# Mutating a minibinder against a thioredoxin-like domain

The target is a thioredoxin-like fold domain-containing protein from Paenibacillaceae.

Target sequence: MLIEVVTAGPGCSICEKALKAVSQVALEYPQIETQELHVVDQFERLQELGIFSAGAILINRKVEFTSLPSLSKLRERVQDLLNT

Starting minibinder, 94 residues: DEDIKDIKIKYERKVDDDGVVYYRADVKFKDSNGNKYTVHMRMKDGKFYIVLIDENNNRLYRVRFEVSASEREKLFSEDFIRRIIRIMLRIVRR

Backbone model:
Amino acid sequence: MLIEVVTAGPGCSICEKALKAVSQVALEYPQIETQELHVVDQFERLQELGIFSAGAILINRKVEFTSLPSLSKLRERVQDLLNT
Amino acid sequence: DEDIKDIKIKYERKVDDDGVVYYRADVKFKDSNGNKYTVHMRMKDGKFYIVLIDENNNRLYRVRFEVSASEREKLFSEDFIRRIIRIMLRIVRR
């Protein structure tokens, strides 16, 4: 399972919260890989996906959250996807 | 770049009516067929705006996104400007 977080550069508090939440869920499940999608570096892919919001989250290359979710909602969605 | 000819970039540092500093670039270029384009770029209040305009003043593409102020140098670099022009032209020509 790959979890990707949309980031907007250094000093982005929403990005830091999103990365922290994803990192915590990734510690609970060893099969989870995480990476950042920087809005400038990944401009073309984010345009194709139709998202530019800092803290947006993709799971297995699909948009799952268009804005920062709560940790409990993120964990719940990850658990649901792992059980399908 | 095959589709980006005669590129000219004018950078501006502006101050709005509330005293807030912001940054702009006006980009002019031609495609391989000689069609003329203008790109307006603006960075203000943690947001980046870009619009592609044809020679008839039609807005062909527009995007806005949040970005850290530290990304200004990358966003206004010629490398990023050429990259975004290629992306916008590909989108518009679909």

The site spans the target's Ala8–Pro10 loop, His38 on a strand, Val39 and Val40 in a loop, a helical stretch from Asp41 to Glu48, and the Phe52–Ala54 loop.

All structures and binding outcomes here are computed, and none has been checked by experiment. Each design is compared with the parent sequence, meaning the best one so far.

## Design 1: Ser68Asn

The binder's loop residue Ser68 touches target Gly9 and Pro10 and hydrogen-bonds to the backbone of Ala8 and Pro10. Would swapping in asparagine be an upgrade for predicted binding?

Result: No, a downgrade. Asn68 keeps the hydrogen bonds but no longer rests against Pro10, although binder Glu66 gains bonds to the backbone of target Phe52 and Ala54. The larger side chain may fit this loop less well.

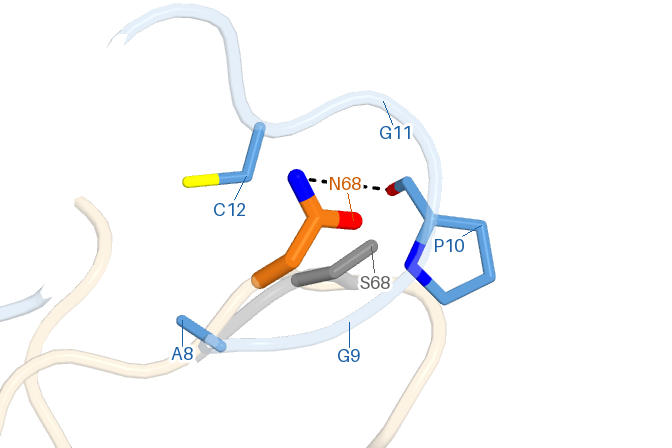
Ser68Asn beside target Ala8 to Cys12, with the old side chain gray, the new one orange and target residues blue. In every panel, a dashed line is a polar contact in that particular model; the discussion ignores those that don't recur across predictions.

## Design 2: Phe65Ile

Phe65, on the binder's fifth strand, lies against target Val39, Phe43 and Phe52. Could isoleucine cost the binder some of its predicted grip?

Result: Yes, the grip loosens, and the complex cannot be modelled reliably. Isoleucine is hydrophobic too, but probably lacks the reach and flat face to cover this aromatic patch.

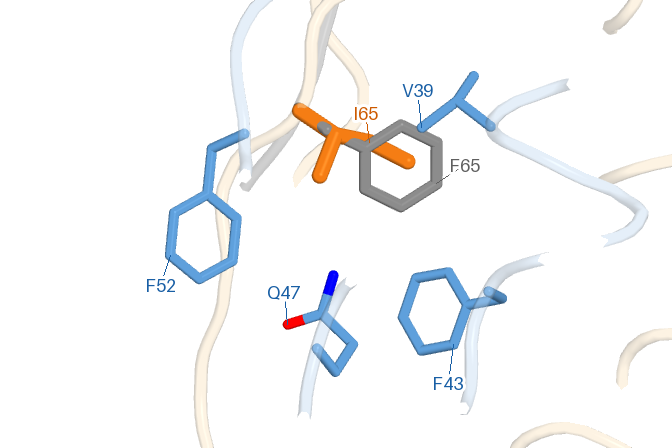
Phe65Ile with target Val39, Phe43, Gln47 and Phe52.

## Design 3: Glu71Ser

Glu71, in the binder's first helix, hydrogen-bonds to target His38 and also touches Gly9 and Val40. Does serine cost us anything in predicted binding?

Result: Yes, some binding is lost. The binder's placement becomes uncertain, so new contacts cannot be assigned. Serine is likely too short to reach His38.

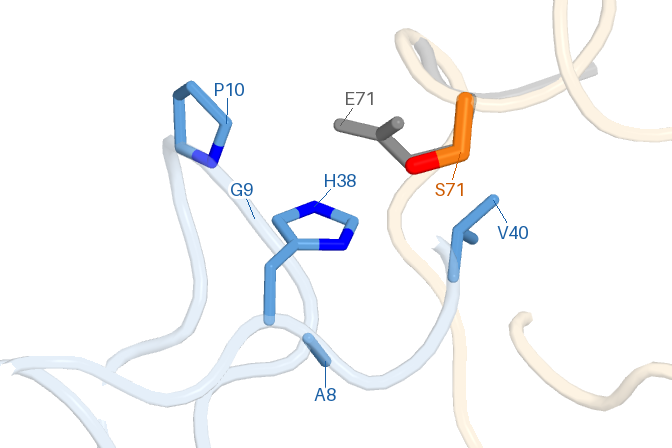
Glu71Ser near target Gly9, His38 and Val40.

## Design 4: Ser68Arg

The binder's Ser68 sits close against the target's Ala8–Pro10 loop, bonding to its backbone. If we put arginine here, do we lose predicted affinity?

Result: Yes, affinity falls, and no dependable binding arrangement emerges. Together with the asparagine result, this suggests the position suits a small side chain.

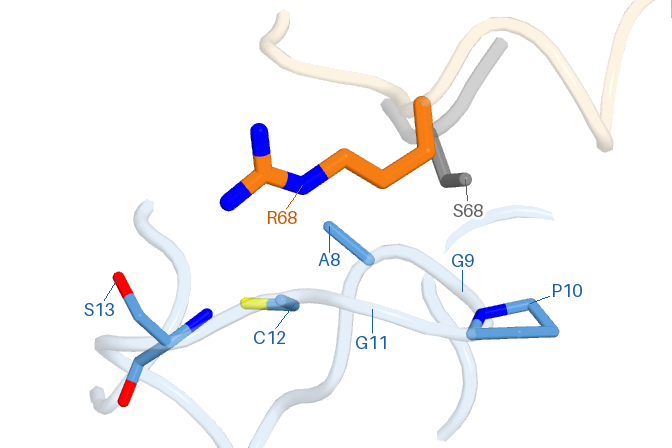
Ser68Arg beside target Ala8 to Ser13.

## Design 5: Phe80Ile

Phe80, in the binder's second helix, contacts target Val40. Is the isoleucine variant predicted to bind worse than the parent sequence?

Result: Yes, far worse, with no trustworthy model of the complex. The contact with Val40 alone hardly explains so large a drop. The ring may also support the binder's own helix packing.

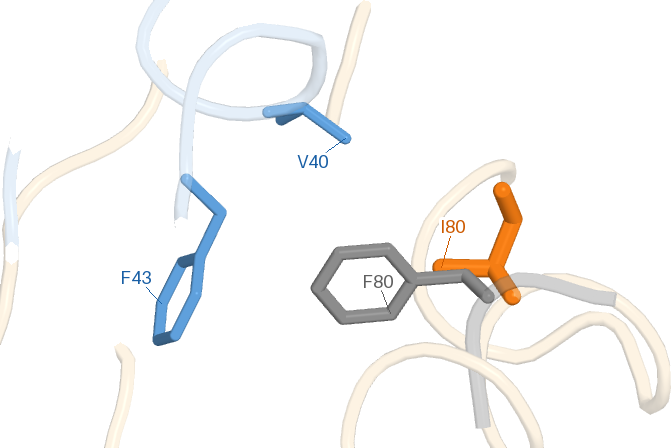
Phe80Ile overlaid on the parent's pose, with target Val40 and Phe43.

## Design 6: Glu66Asp

Glu66, on the binder's fifth strand, only grazes target Ala8, Val39, Phe52 and Ala54. Is aspartate predicted to be beneficial, detrimental or neutral?

Result: Beneficial, and this design becomes the parent sequence. Asp66 makes a backbone-to-backbone hydrogen bond with Phe52, bonds to the backbone of Ala54 and nestles against that residue. The shorter acid plausibly lets the strand settle against the target loop.

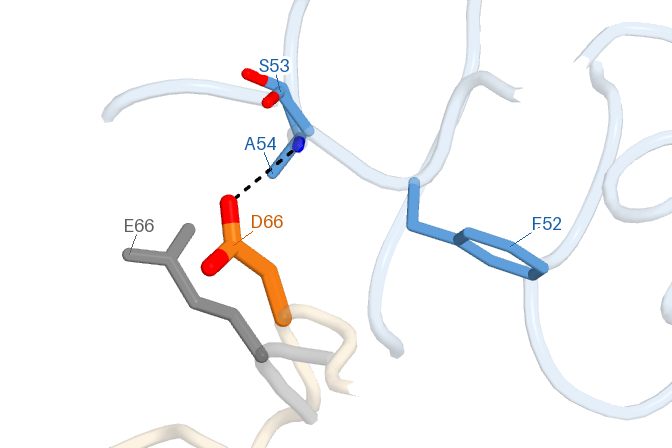
Glu66Asp with target Phe52, Ser53 and Ala54.

## Design 7: Glu71Lys

In the new parent sequence, binder Glu71 touches target Gly9, His38 and Val40. Suppose someone swapped in lysine. Would that be an upgrade for predicted binding?

Result: No, a large downgrade, and the binder's position is left in doubt. Lysine has length, but it reverses the charge and cannot accept a hydrogen bond, which probably makes it a poor neighbour for His38.

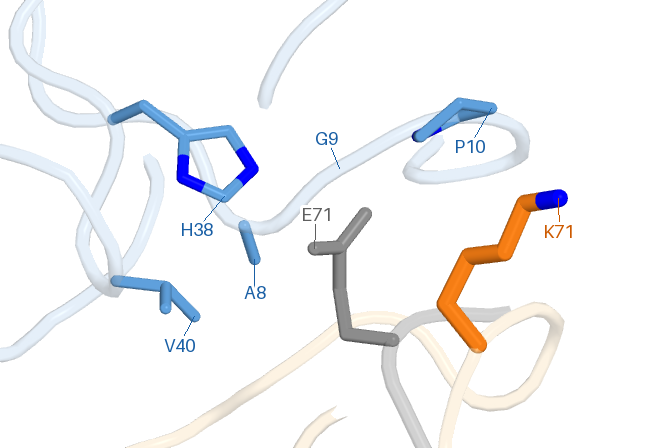
Glu71Lys overlaid on the parent's pose, near target Gly9, His38 and Val40.

## Design 8: Val63Thr

Val63, on the binder's fifth strand, leans on target Phe43 and Phe52. Could threonine weaken the predicted grip?

Result: No, the grip tightens, and the mutation is carried forward. Thr63 leaves the rings to touch and hydrogen-bond with target Gln47. Threonine has valine's shape plus a hydroxyl, which likely suits this polar edge of the patch.

Elsewhere, binder Ile50 reaches Phe43, while Arg90 and Arg94 form salt bridges to target Glu44 and Glu48, respectively. Binder Arg83 loses its bridge to Glu44, and Ile91 its contact with Gln47.

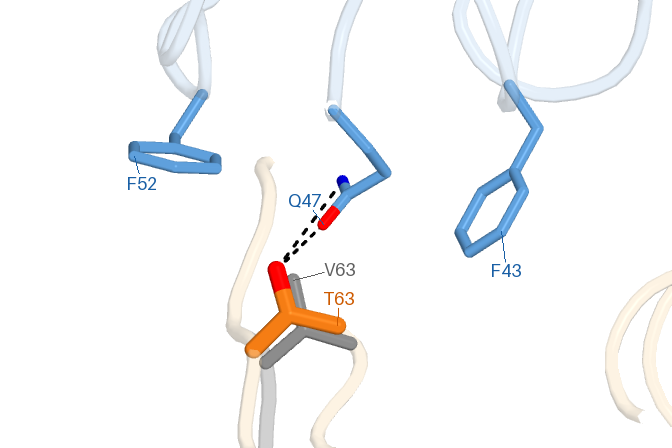
Val63Thr with target Phe43, Gln47 and Phe52.

## Design 9: Ile87Val

Ile87, in the binder's second helix, rests on target Phe43 and Glu44. Does valine cost us anything in predicted binding?

Result: No, it gains binding and joins the parent sequence. Val87 touches the same residues, so the benefit may come from a smaller side chain letting the helix seat better. Binder Phe80 now reaches Phe43, Arg83 regains its bridge to Glu44, and Arg90 switches from Glu44 to Glu48. Binder Glu71 loses touch with target Gly9.

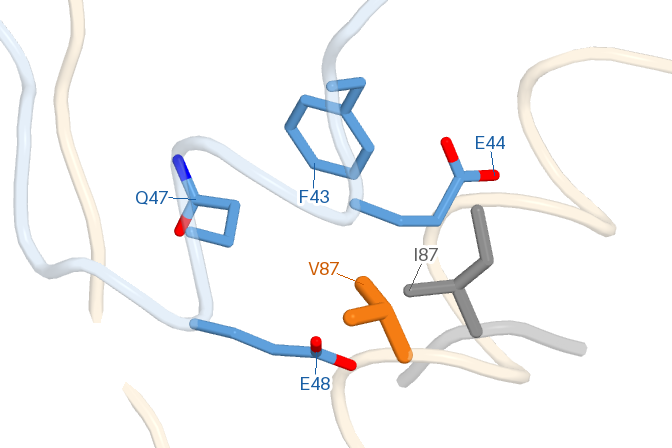
Ile87Val with target Phe43, Glu44, Gln47 and Glu48.

## Design 10: Arg83Glu

Arg83, in the binder's second helix, hydrogen-bonds to the backbone of target Val40 and Asp41 and forms a salt bridge with Glu44. If we make it glutamate, do we lose predicted affinity?

Result: Yes, affinity falls sharply. Glu83 loses those bonds and places a negative charge near Glu44, so repulsion probably compounds the loss. Binder Arg90 picks up a bridge to Glu44, but Ile91 parts from target Gln47 and Glu48.

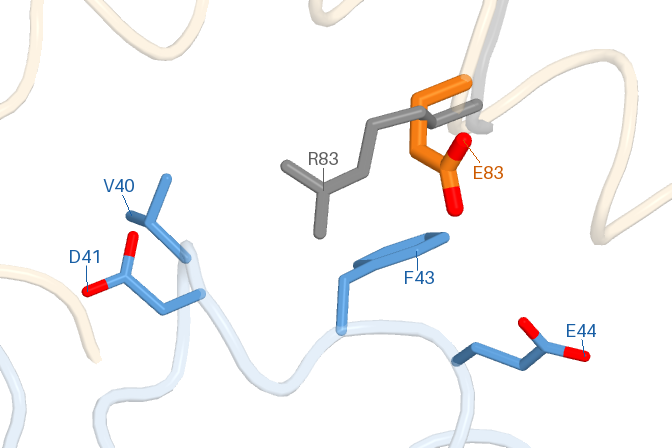
Arg83Glu with target Val40, Asp41, Phe43 and Glu44.

## Design 11: Ile84Asn

Ile84, in the binder's second helix, meets the ring of target Phe43. Is the asparagine variant expected to bind worse than the parent sequence?

Result: Yes, it is worse. Asn84 still touches Phe43, but a polar amide is probably a poor partner for that nonpolar surface. Binder Arg83 also loses its bond to the backbone of target Asp41.

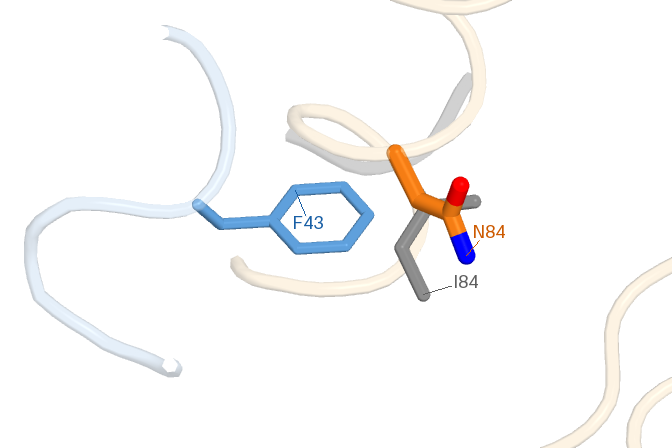
Ile84Asn with target Phe43.

## Design 12: Glu71Thr

The binder's Glu71 now hydrogen-bonds to target His38 and lies against both it and Val40. Choose a label for threonine's predicted effect: beneficial, detrimental or neutral.

Result: Detrimental. Thr71 keeps only the Val40 contact, and binder Val67 and Ile91 lose touch with target Val39 and Glu48, respectively. With serine and lysine, this suggests that engaging His38 takes both glutamate's reach and its acidic tip.

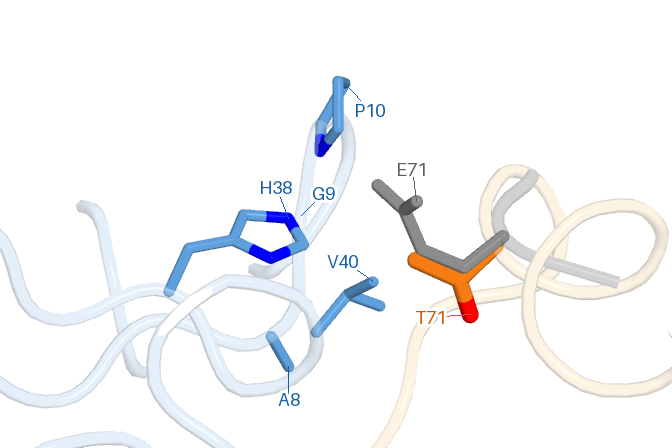
Glu71Thr near target Gly9, His38 and Val40.

## Design 13: Ile84Val

The binder's Ile84 offers a branched hydrocarbon side chain to target Phe43. Would swapping in valine be an upgrade for predicted binding?

Result: No, more of a wash, so the parent sequence keeps isoleucine. Val84 maintains the Phe43 contact. Set against asparagine, this suggests that nonpolar character matters more here than exact size.

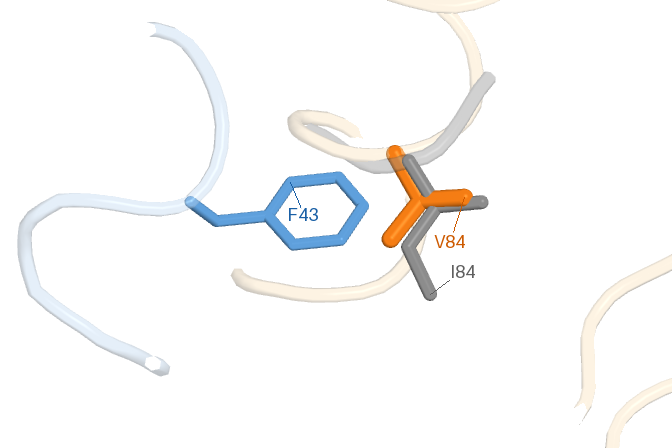
Ile84Val with target Phe43.

## Design 14: Thr63His

The binder's Thr63 touches and hydrogen-bonds to target Gln47. Could histidine cost some of the predicted grip?

Result: Yes, the grip loosens. His63 contacts target Phe52 instead, and although binder Val87 reaches Gln47, Arg83 loses its bond to the Asp41 backbone. Valine also touched Phe52 and fared less well than threonine, so the bond to Gln47 seems the more valuable interaction.

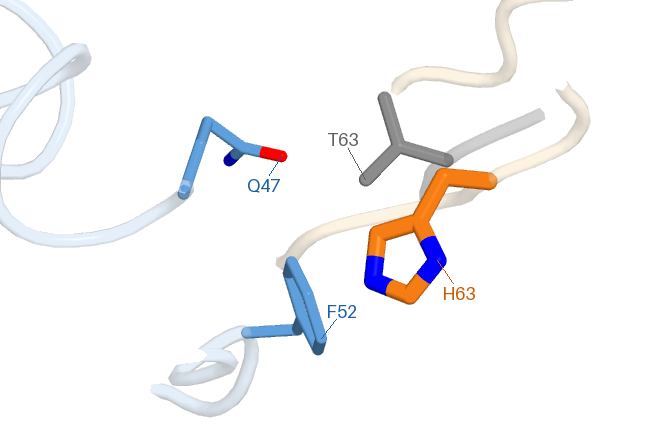
Thr63His with target Gln47 and Phe52.

## Design 15: Asp66Asn

The binder's Asp66 hydrogen-bonds to the backbone of target Phe52 and Ala54 and touches Ser53 and Ala54. Does asparagine cost us anything in predicted binding?

Result: Yes, some binding is lost. Asn66 merely brushes target Ala8, Val39 and Phe52. Since it matches aspartate in size, shortness is evidently not enough. A carboxylate at this particular length may be what holds the strand against the loop.

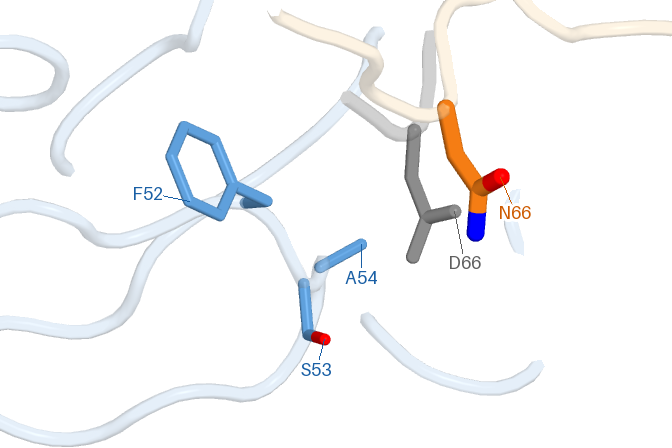
Asp66Asn with target Phe52, Ser53 and Ala54.

## Design 16: Arg83Asn

The binder's Arg83 links the backbone of target Val40 and Asp41 with the side chain of Glu44. If we make it asparagine, do we lose predicted affinity?

Result: Yes, affinity falls. Asn83 makes no lasting target contact, and as with glutamate, binder Arg90 bridges to Glu44 while Ile91 leaves Gln47 and Glu48. The drop is milder than glutamate's, consistent with losing arginine's bonds without adding repulsion.

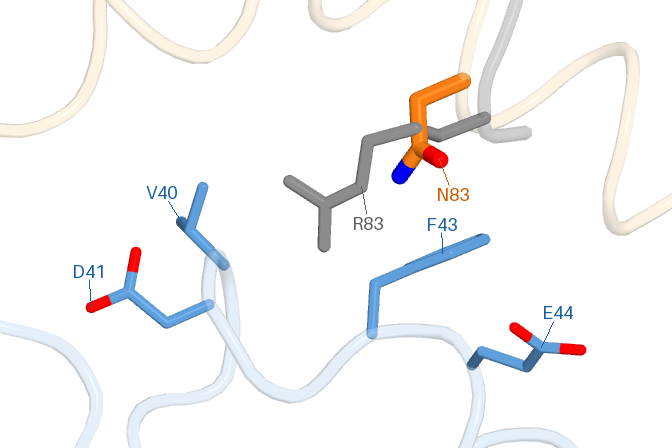
Arg83Asn with target Val40, Asp41, Phe43 and Glu44.

## Design 17: Asp66Phe

The binder's Asp66 ties the fifth strand to the target's Phe52–Ala54 loop. Is the phenylalanine variant predicted to bind worse than the parent sequence?

Result: Yes, it is worse. Phe66 lies against target Ala8 and Cys12 instead, and the backbone bonds disappear. The new nonpolar contacts apparently do not make up for them.

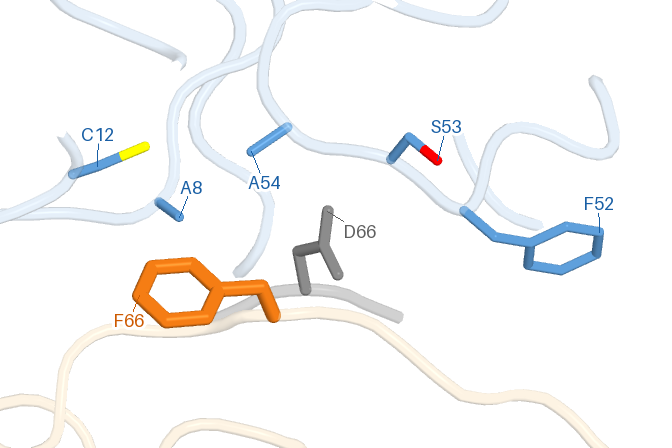
Asp66Phe with target Ala8, Cys12, Phe52, Ser53 and Ala54.

## What this target wants from a binder

The best sequence overall is design 9, Val63Thr/Glu66Asp/Ile87Val. It is predicted to bind far better than the start, with a confidently modelled interface.

Final sequence: DEDIKDIKIKYERKVDDDGVVYYRADVKFKDSNGNKYTVHMRMKDGKFYIVLIDENNNRLYRTRFDVSASEREKLFSEDFIRRIIRVMLRIVRR

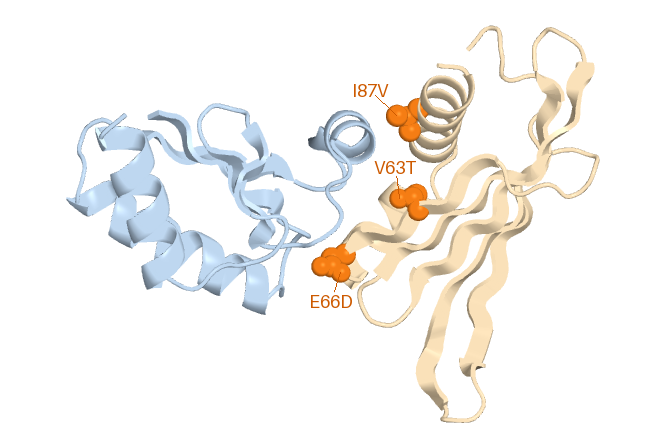
The final complex, with the target pale blue, the binder pale orange and side chains that differ from the start as orange spheres.

The predictions favor nonpolar cover for target Val39, Val40, Phe43 and Phe52. On the binder, that means phenylalanine rather than isoleucine at 65 and 80, isoleucine or valine at 84, and valine at 87.

Around this patch, they favor polar side chains of well-matched length: Thr63 for target Gln47, Asp66 for the Phe52–Ala54 backbone, a small Ser68 for the Ala8–Pro10 loop, Glu71 for His38, and Arg83 for Glu44 and the nearby backbone. Binder Tyr61 and Arg90 also bond to target Gln47 and Glu48, respectively, though neither was varied.

They disfavor larger side chains at binder positions 63, 66 and 68, a polar amide at 84, removing the charge at 66, and shortening 71 or 83. Charge reversal at 71 or 83 and replacing Phe80 with isoleucine carry the largest predicted costs.